Designing a minibinder against an HxlR-family regulator

The target, an HxlR-family transcriptional regulator from an unclassified Pelosinus, presents a site of mixed chemistry. A helix places an isoleucine among lysine and glutamine side chains, the neighbouring strands combine positive charge with threonine and valine, and a loop offers leucines, a tyrosine and backbone groups able to form hydrogen bonds. A binder has to cover the nonpolar surface while compensating any polar groups it takes away from water.

Target sequence: MKIRSEFTCPLELTLDMISGKWKPIIIWRLRLGKQQLSTLNKDIQGINQKMLIQHLSELIECGIVEKITYLGYPLKVEYFLTEIGFKFLEGLEVFQKIGQEYFNRYQGAVPQKEVII

Starting minibinder, 76 residues: MSIKEIVKEIAEYLESLYKKGELTLEEAEKAVKEKGYADADAFIVLAKSDAKEEDKEYQKNIRKLFEYLMIARKNQ

Predicted complex (target, then binder):
């Protein structure tokens, strides 16, 4: 199980549910509503297809994301945030703002490769 | 192993299960998961996106995989 069975603080549970580099980014990309699998894969640079499907599966298992499959041929699969998923998004909006503030400071101190936000 | 080759292998495996009366959705999902894709529907969508229209054998195997998945789903 990816979520620990014992913890000292509920925050440990929520952090386990979105653990890793990609799960918060996937949630962020779903902020605008239902997204097709191909759109998510294209929009998230560096994630491979197997990894994306695995993370989506885990987010669904945790109740953060839901999937709709349109069973015609060809198949279409869309993903969207649940009510709980939108609560995680609210927290990630704060994290996004913090990240932007840190990025602004680092860009002013040490010029490096150009970063696209 | 390419996604094209994985599609062919899974389609043939599910066909063998079907002929033995052993095809279930659980077995179909397991076969896809063993190849590293946690979701059979997502896998088929990715395979269809990968396949060029003119690759008739690939398109045929994707269709076969889809049809056996639907059969497995109806038997649940």
């Amino acid at each position: 199980m990816k979520i620990r069975s014992e913890f000292t603080c509920p925050l440990e549970l929520t952090l386990d549910m979105i653990s890793g580099k990609w799960k918060p980014i996937i949630i962020w990309r779903l902020r605008l509503g239902k997204q097709q699998l191909s759109t998510l894969n294209k929009d998230i640079q560096g994630i491979n297809q197997k990894m994306l499907i695995q993370h989506l599966s885990e987010l669904i298992e945790c109740g953060i994301v839901e999937k709709i499959t349109y069973l015609g041929y060809p198949l279409k699969v869309e993903y969207f945030l649940t009510e709980i998923g939108f609560k995680f998004l609210e927290g990630l909006e704060v994290f996004q703002k913090i990240g932007q503030e840190y990025f602004n400071r680092y860009q002013g101190a040490v010029p490096q490769k150009e970063v696209i936000i | 192993m390419s996604i094209k080759e994985i599609v062919k292998e899974i389609a043939e495996y599910l066909e063998s299960l079907y002929k033995k009366g052993e095809l279930t959705l659980e077995e179909a999902e397991k076969a896809v998961k063993e190849k590293g894709y946690a979701d059979a529907d997502a896998f088929i969508v990715l395979a269809k996106s990968d396949a060029k229209e003119e690759d008739k054998e690939y398109q045929k195997n994707i269709r076969k995989l889809f049809e056996y998945l639907m059969i497995a789903r109806k038997n649940q």

All structures and binding outcomes here are computed, not measured. Each step mutates the parent sequence, meaning the best design so far, and is compared with it.

1. F43Y adds a hydroxyl to a ring in binder helix 3 that only grazes target I53. Predicted affinity falls sharply, and the variant cannot be placed on the target with confidence. So slight a contact does not explain the loss, though the hydroxyl may disturb the binder's own packing. The parent sequence keeps F43.

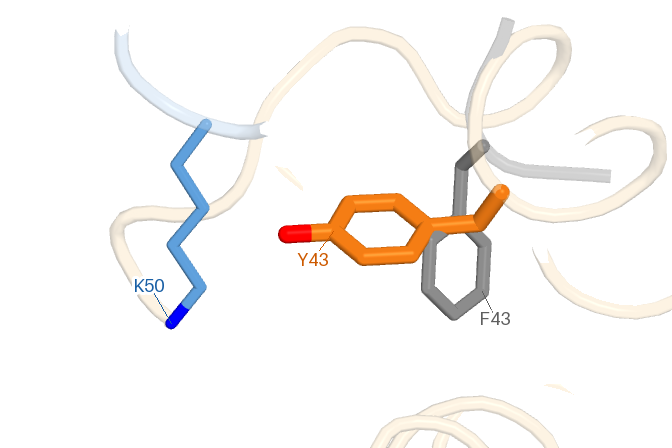
F43Y overlaid on the parent's pose near target K50, with the old side chain gray, the new one orange and the target residue blue. These views use one predicted model apiece and draw its polar contacts as dashes; only those that persist from model to model count as bonds in the text.

2. V45A trims a helix 3 valine that rests against target L75, K76 and V77. Predicted affinity is essentially unchanged. The alanine makes only glancing contact with L75 and V77, which suggests that the rest of this interface can tolerate some lost packing. With no gain, the mutation is not carried forward.

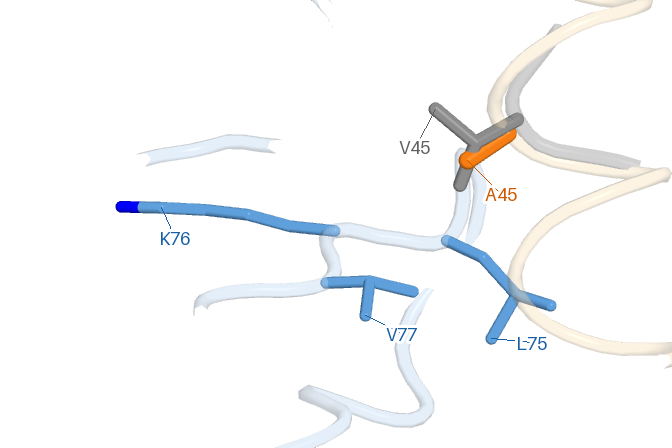
V45A beside target L75, K76 and V77.

3. D41L puts a nonpolar side chain of similar size in place of a helix 3 aspartate, which hydrogen-bonds to target T69 and packs against T69 and L75. The result is a large fall in predicted affinity, with no reliable bound arrangement. Leucine might suit L75, but it cannot accept a hydrogen bond or complement nearby target K67, and those polar roles probably matter more. D41 stays.

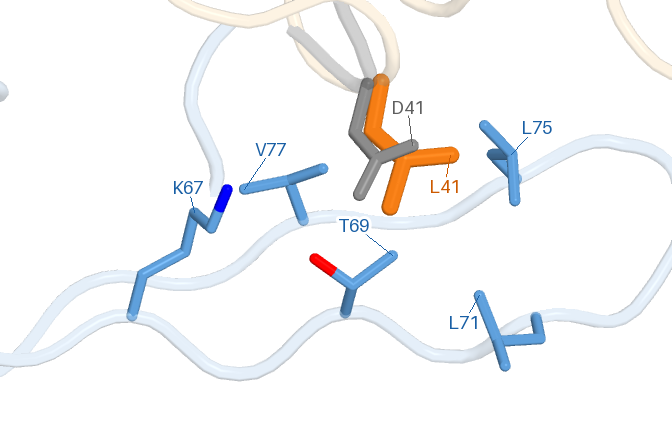
D41L on the parent's pose, among target K67, T69, L71, L75 and V77.

4. D39S changes the loop just before binder helix 3, where the aspartate forms a salt bridge with target K67. Predicted affinity falls steeply, no convincing complex emerges, and the mutation is dropped. Serine is small and polar but uncharged, so the missing partner for the lysine is a likely cause.

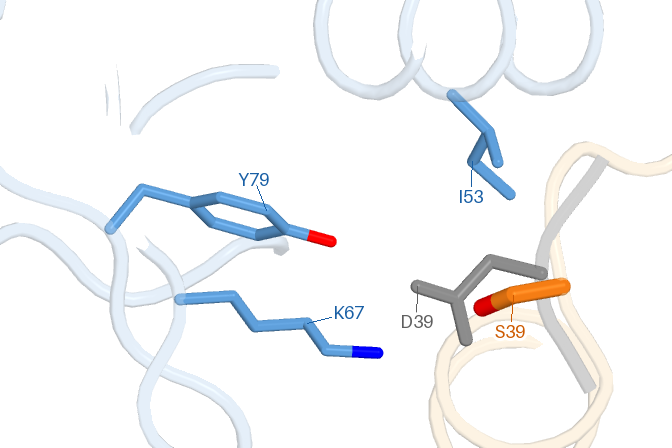
D39S on the parent's pose, with target I53, K67 and Y79.

5. Y37Q exchanges a tyrosine in the same loop, lying against target K50, for a flexible amide. Predicted affinity falls. The glutamine only brushes target K50 and Q54, and contacts shift elsewhere: binder K33 gains a salt bridge to target E61 and binder S49 a hydrogen bond to target Q49, while binder A38 and V45 lose their packing on target Q54 and V77, respectively. The new polar contacts apparently do not repay the lost packing, and Y37 is retained.

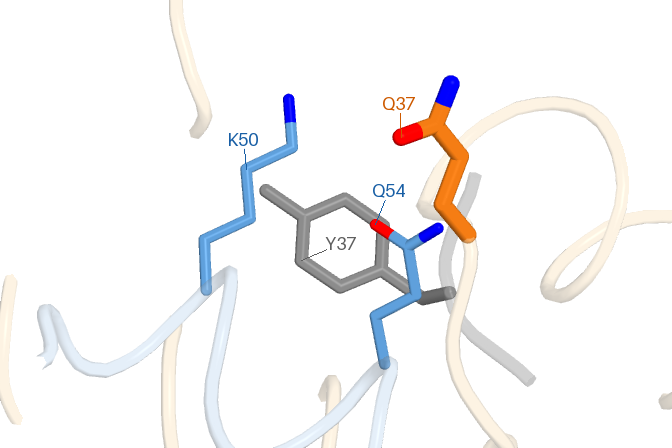
Y37Q near target K50 and Q54, with the old binder overlaid on the new pose.

6. Y37R replaces that same ring against target K50 with a long, positively charged side chain. Predicted affinity falls a long way, leaving no trustworthy pose. Arginine probably lacks the tyrosine's fit along the lysine's hydrocarbon stem, and like charges may add repulsion. The parent sequence stands.

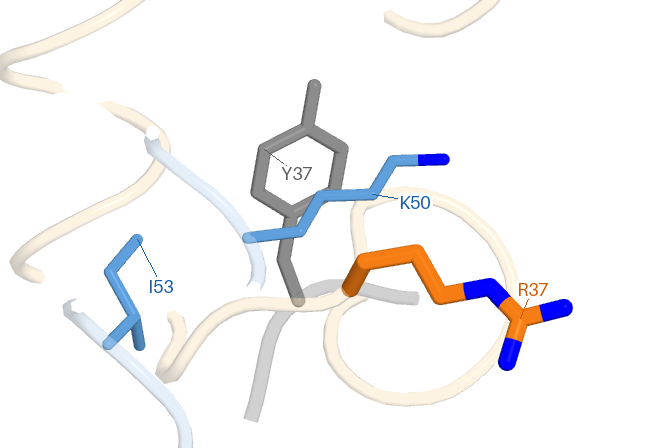
Y37R on the parent's pose, beside target K50 and I53.

7. A38H enlarges a binder loop alanine whose methyl group sits against target I53 and Q54. There is a steep fall in predicted affinity, and the binder's placement becomes uncertain. The loop probably approaches the target helix too closely to accommodate an imidazole ring. A38 is kept.

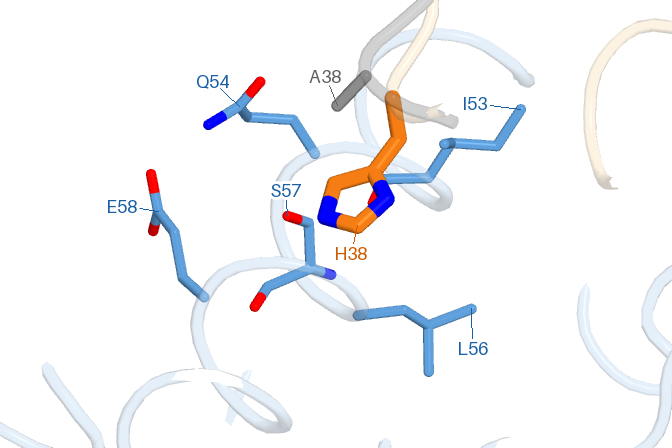
A38H on the parent's pose, facing target I53, Q54, L56, S57 and E58.

8. G36L adds a branched side chain at a loop position that lightly touches target K50. Predicted affinity falls heavily, without a dependable model of the complex, so G36 remains. Its contact says little about why. Glycine can adopt backbone angles that strain other residues, and the loop may need them to present Y37, A38 and D39.

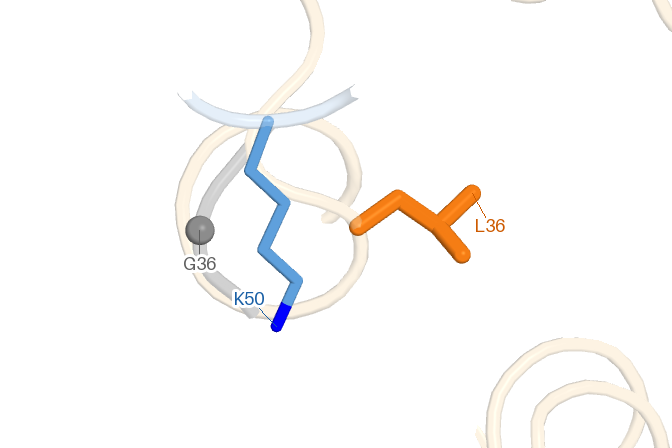
G36L on the parent's pose, next to target K50.

9. D41N converts the helix 3 carboxylate that contacts target T69 and L75 into an amide of nearly the same shape. Predicted affinity falls far below the parent's, and no pose is well supported. Because asparagine can still form hydrogen bonds, this result and D41L together point to the negative charge, plausibly through its attraction to target K67. The mutation is discarded.

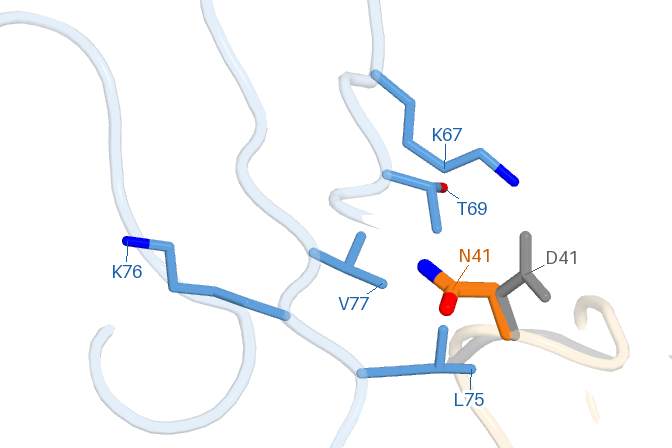
D41N on the parent's pose, with target K67, T69, L75, K76 and V77.

10. V45M lengthens the helix 3 side chain that meets target L75, K76 and V77 while keeping it nonpolar. Predicted affinity falls sharply, and new contacts cannot be assigned reliably. Since alanine is tolerated in this same parent, crowding is a reasonable inference: methionine may hold the helix away from the target. V45 stays.

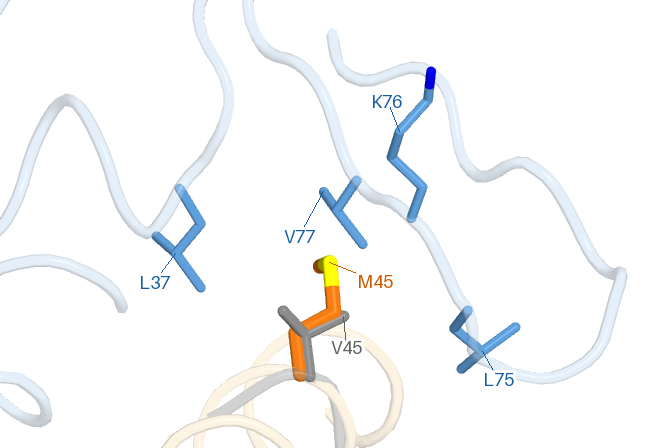
V45M on the parent's pose, among target L37, L75, K76 and V77.

11. D39I substitutes a branched hydrocarbon for the loop aspartate paired with target K67. A large fall in predicted affinity follows, with no credible docking, and the parent is unchanged. Although target I53 is nearby, any added nonpolar contact seems unable to replace the salt bridge.

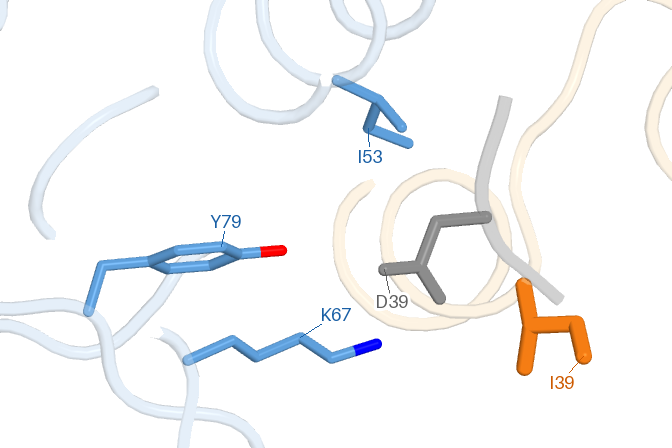
D39I on the parent's pose, near target I53, K67 and Y79.

12. D39Q offers target K67 a longer, neutral amide in place of its aspartate partner. Again predicted affinity falls steeply and the bound position is unresolved. As with serine, the ability to hydrogen-bond appears insufficient without the charge or geometry of aspartate. D39 is retained.

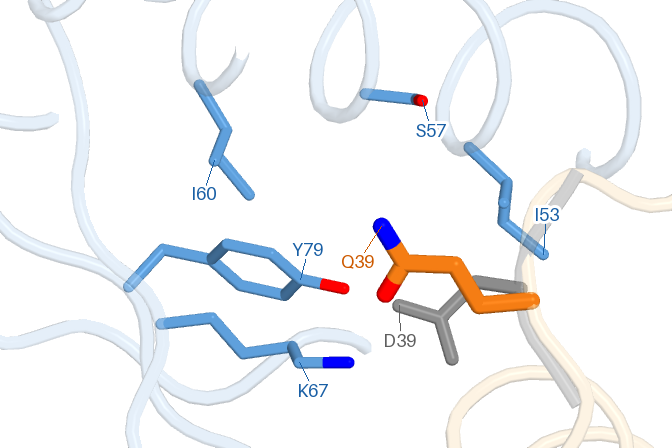
D39Q on the parent's pose, with target I53, S57, I60, K67 and Y79.

13. D39W trades the same salt bridge to target K67 for a broad aromatic surface. Predicted affinity falls greatly, no secure pose is found, and the mutation is set aside. Bulk may contribute, but small, polar, aliphatic and aromatic replacements all fare alike, making the loss of the carboxylate the simplest shared explanation.

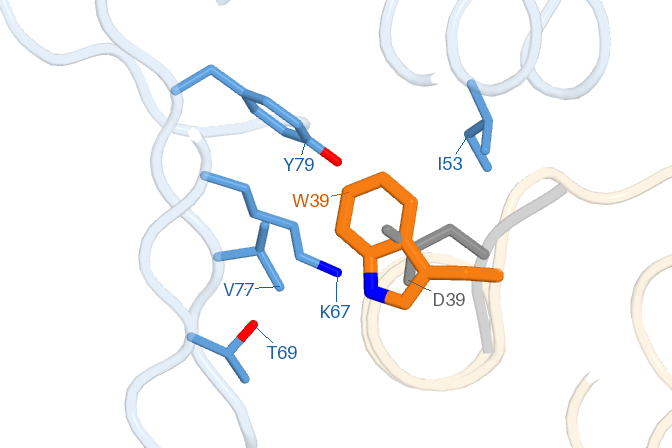
D39W on the parent's pose, among target I53, K67, T69, V77 and Y79.

14. F66Q places an amide in binder helix 4, where the phenylalanine lies against G72, Y73 and L75 of the target loop. Predicted affinity rises. Q66 keeps the packing on L75 and hydrogen-bonds to the backbone of G72. Elsewhere, binder K48 gains a hydrogen bond to target Y73, and binder R73 loses its contact with target L71. The likely advantage is that glutamine satisfies a backbone polar group that a phenyl ring can only cover. F66Q joins the parent sequence.

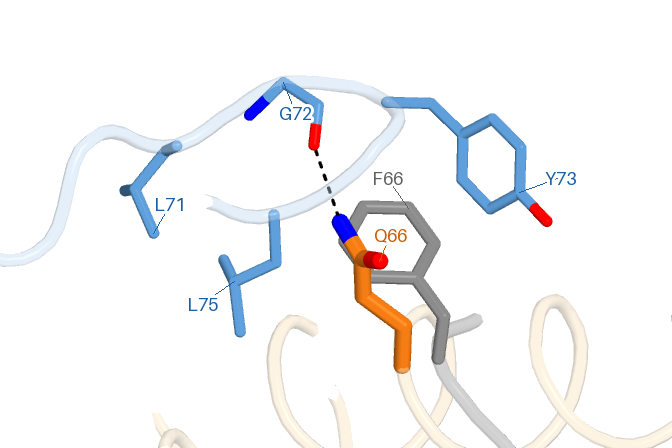
F66Q beside target L71, G72, Y73 and L75.

15. D41E extends the helix 3 acid by one methylene. In the F66Q parent, D41 forms a salt bridge with target K67, hydrogen-bonds to T69 and packs against T69 and L75. The mutation brings a rise in predicted affinity. E41 makes the same set of contacts, while the hydrogen bond from binder K48 to target Y73 disappears, so the contacts alone do not explain the gain. The longer chain may let the carboxylate reach its partners with less strain. The parent sequence now carries D41E/F66Q.

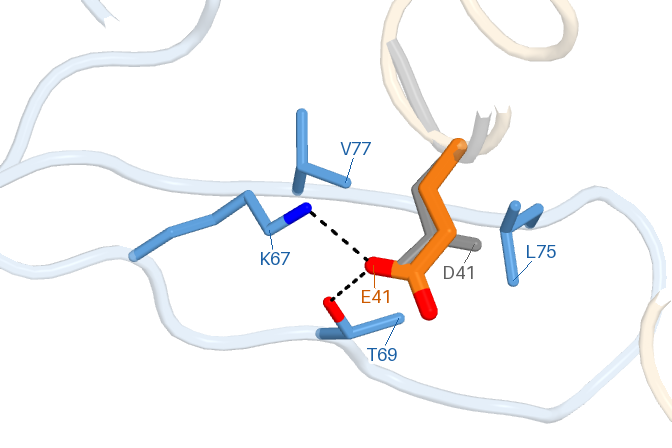
D41E with target K67, T69, L75 and V77.

16. Y37F removes the hydroxyl from the loop tyrosine, which in this parent rests on target K50 and I53. Predicted affinity falls sharply, and the complex can no longer be modelled with confidence. The tyrosine shows no hydrogen bond to the target that would account for this. Its hydroxyl may help organize the binder loop or keep the ring's edge compatible with water. Y37 is kept.

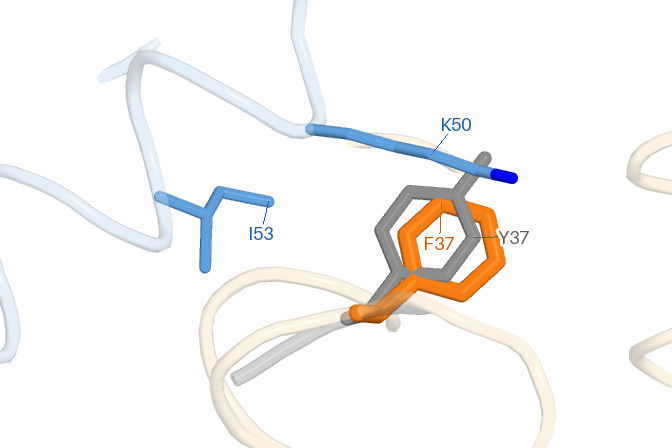
Y37F on the parent's pose, beside target K50 and I53.

17. V45A is made in the D41E/F66Q parent, where the valine still contacts target L75, K76 and V77. Predicted affinity falls steeply, with no reliable pose, although the same mutation is neutral in step 2. Binder E41 and Q66 also touch target L75, so their arrangement may depend more on support from the valine. The comparison cannot show which of the two changes creates that dependence. V45 remains.

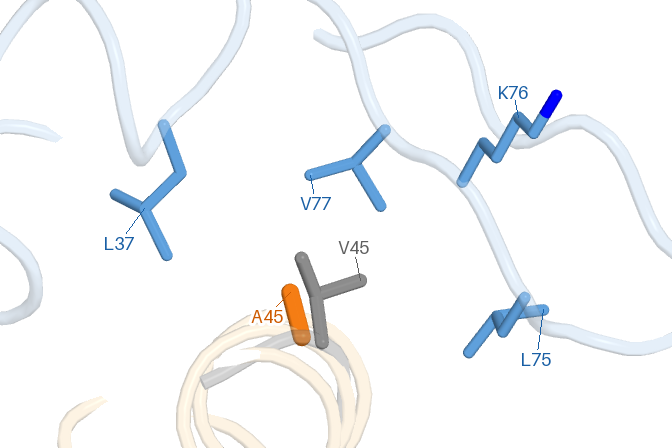
V45A on the parent's pose, among target L37, L75, K76 and V77.

18. F43V shrinks the helix 3 ring that skims target I53 to a short, branched side chain. Predicted affinity falls by a wide margin, and the binder has no well-defined placement. As with F43Y, the interface contact is too slight to explain it. Both results would fit a structural role for phenylalanine within the binder, and F43 is retained.

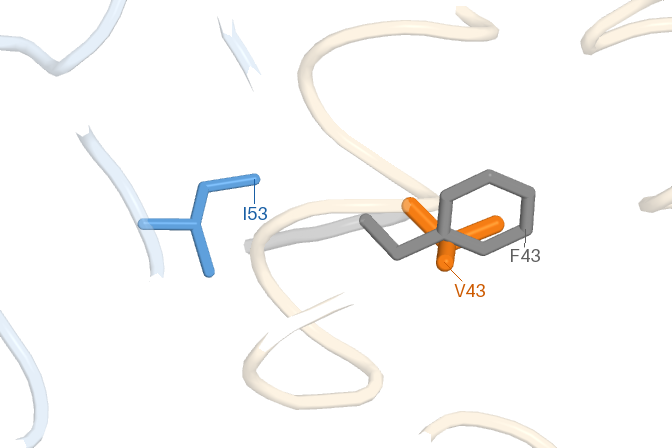
F43V on the parent's pose, next to target I53.

The best design is D41E/F66Q, with a confidently modelled interface and a predicted affinity far above that of the starting minibinder.

Final sequence: MSIKEIVKEIAEYLESLYKKGELTLEEAEKAVKEKGYADAEAFIVLAKSDAKEEDKEYQKNIRKLQEYLMIARKNQ

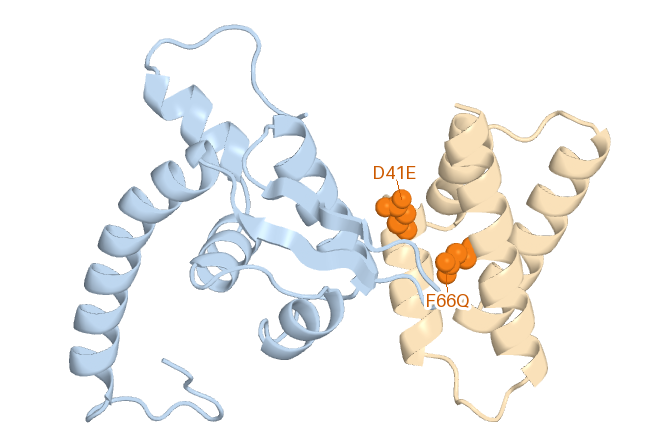
The final complex, with the target pale blue, the binder pale orange and the changed side chains, E41 and Q66, as orange spheres.

The predictions favor a binder that sets negative charge beside target K67. Binder position 39 is best as aspartate among the residues tried, and position 41 as an acid, preferably glutamate, that also hydrogen-bonds to target T69. Every neutral replacement tried at either position is costly, even the close mimic asparagine at 41. At binder position 66 they favor glutamine over phenylalanine: in the final model it hydrogen-bonds to the backbone of target G72 and L75 while packing against Y73 and L75.

Around these polar contacts, the predictions favor closely fitted packing. Binder Y37 lies on target K50 and I53, the small A38 on I53 and Q54, and V45 on L75, K76 and V77. Binder A42, I44, L46, K48, R63 and M70 complete the modelled interface, but their preferences are untested.

The changes to avoid, on these predictions, are removing either acid, adding bulk at binder positions 38 or 45, and replacing Y37, even with phenylalanine. Binder G36 and F43 are best preserved despite making little contact with the target. Valine is also the safer choice at 45, where an alanine that leaves predicted affinity level in one background lowers it sharply in another.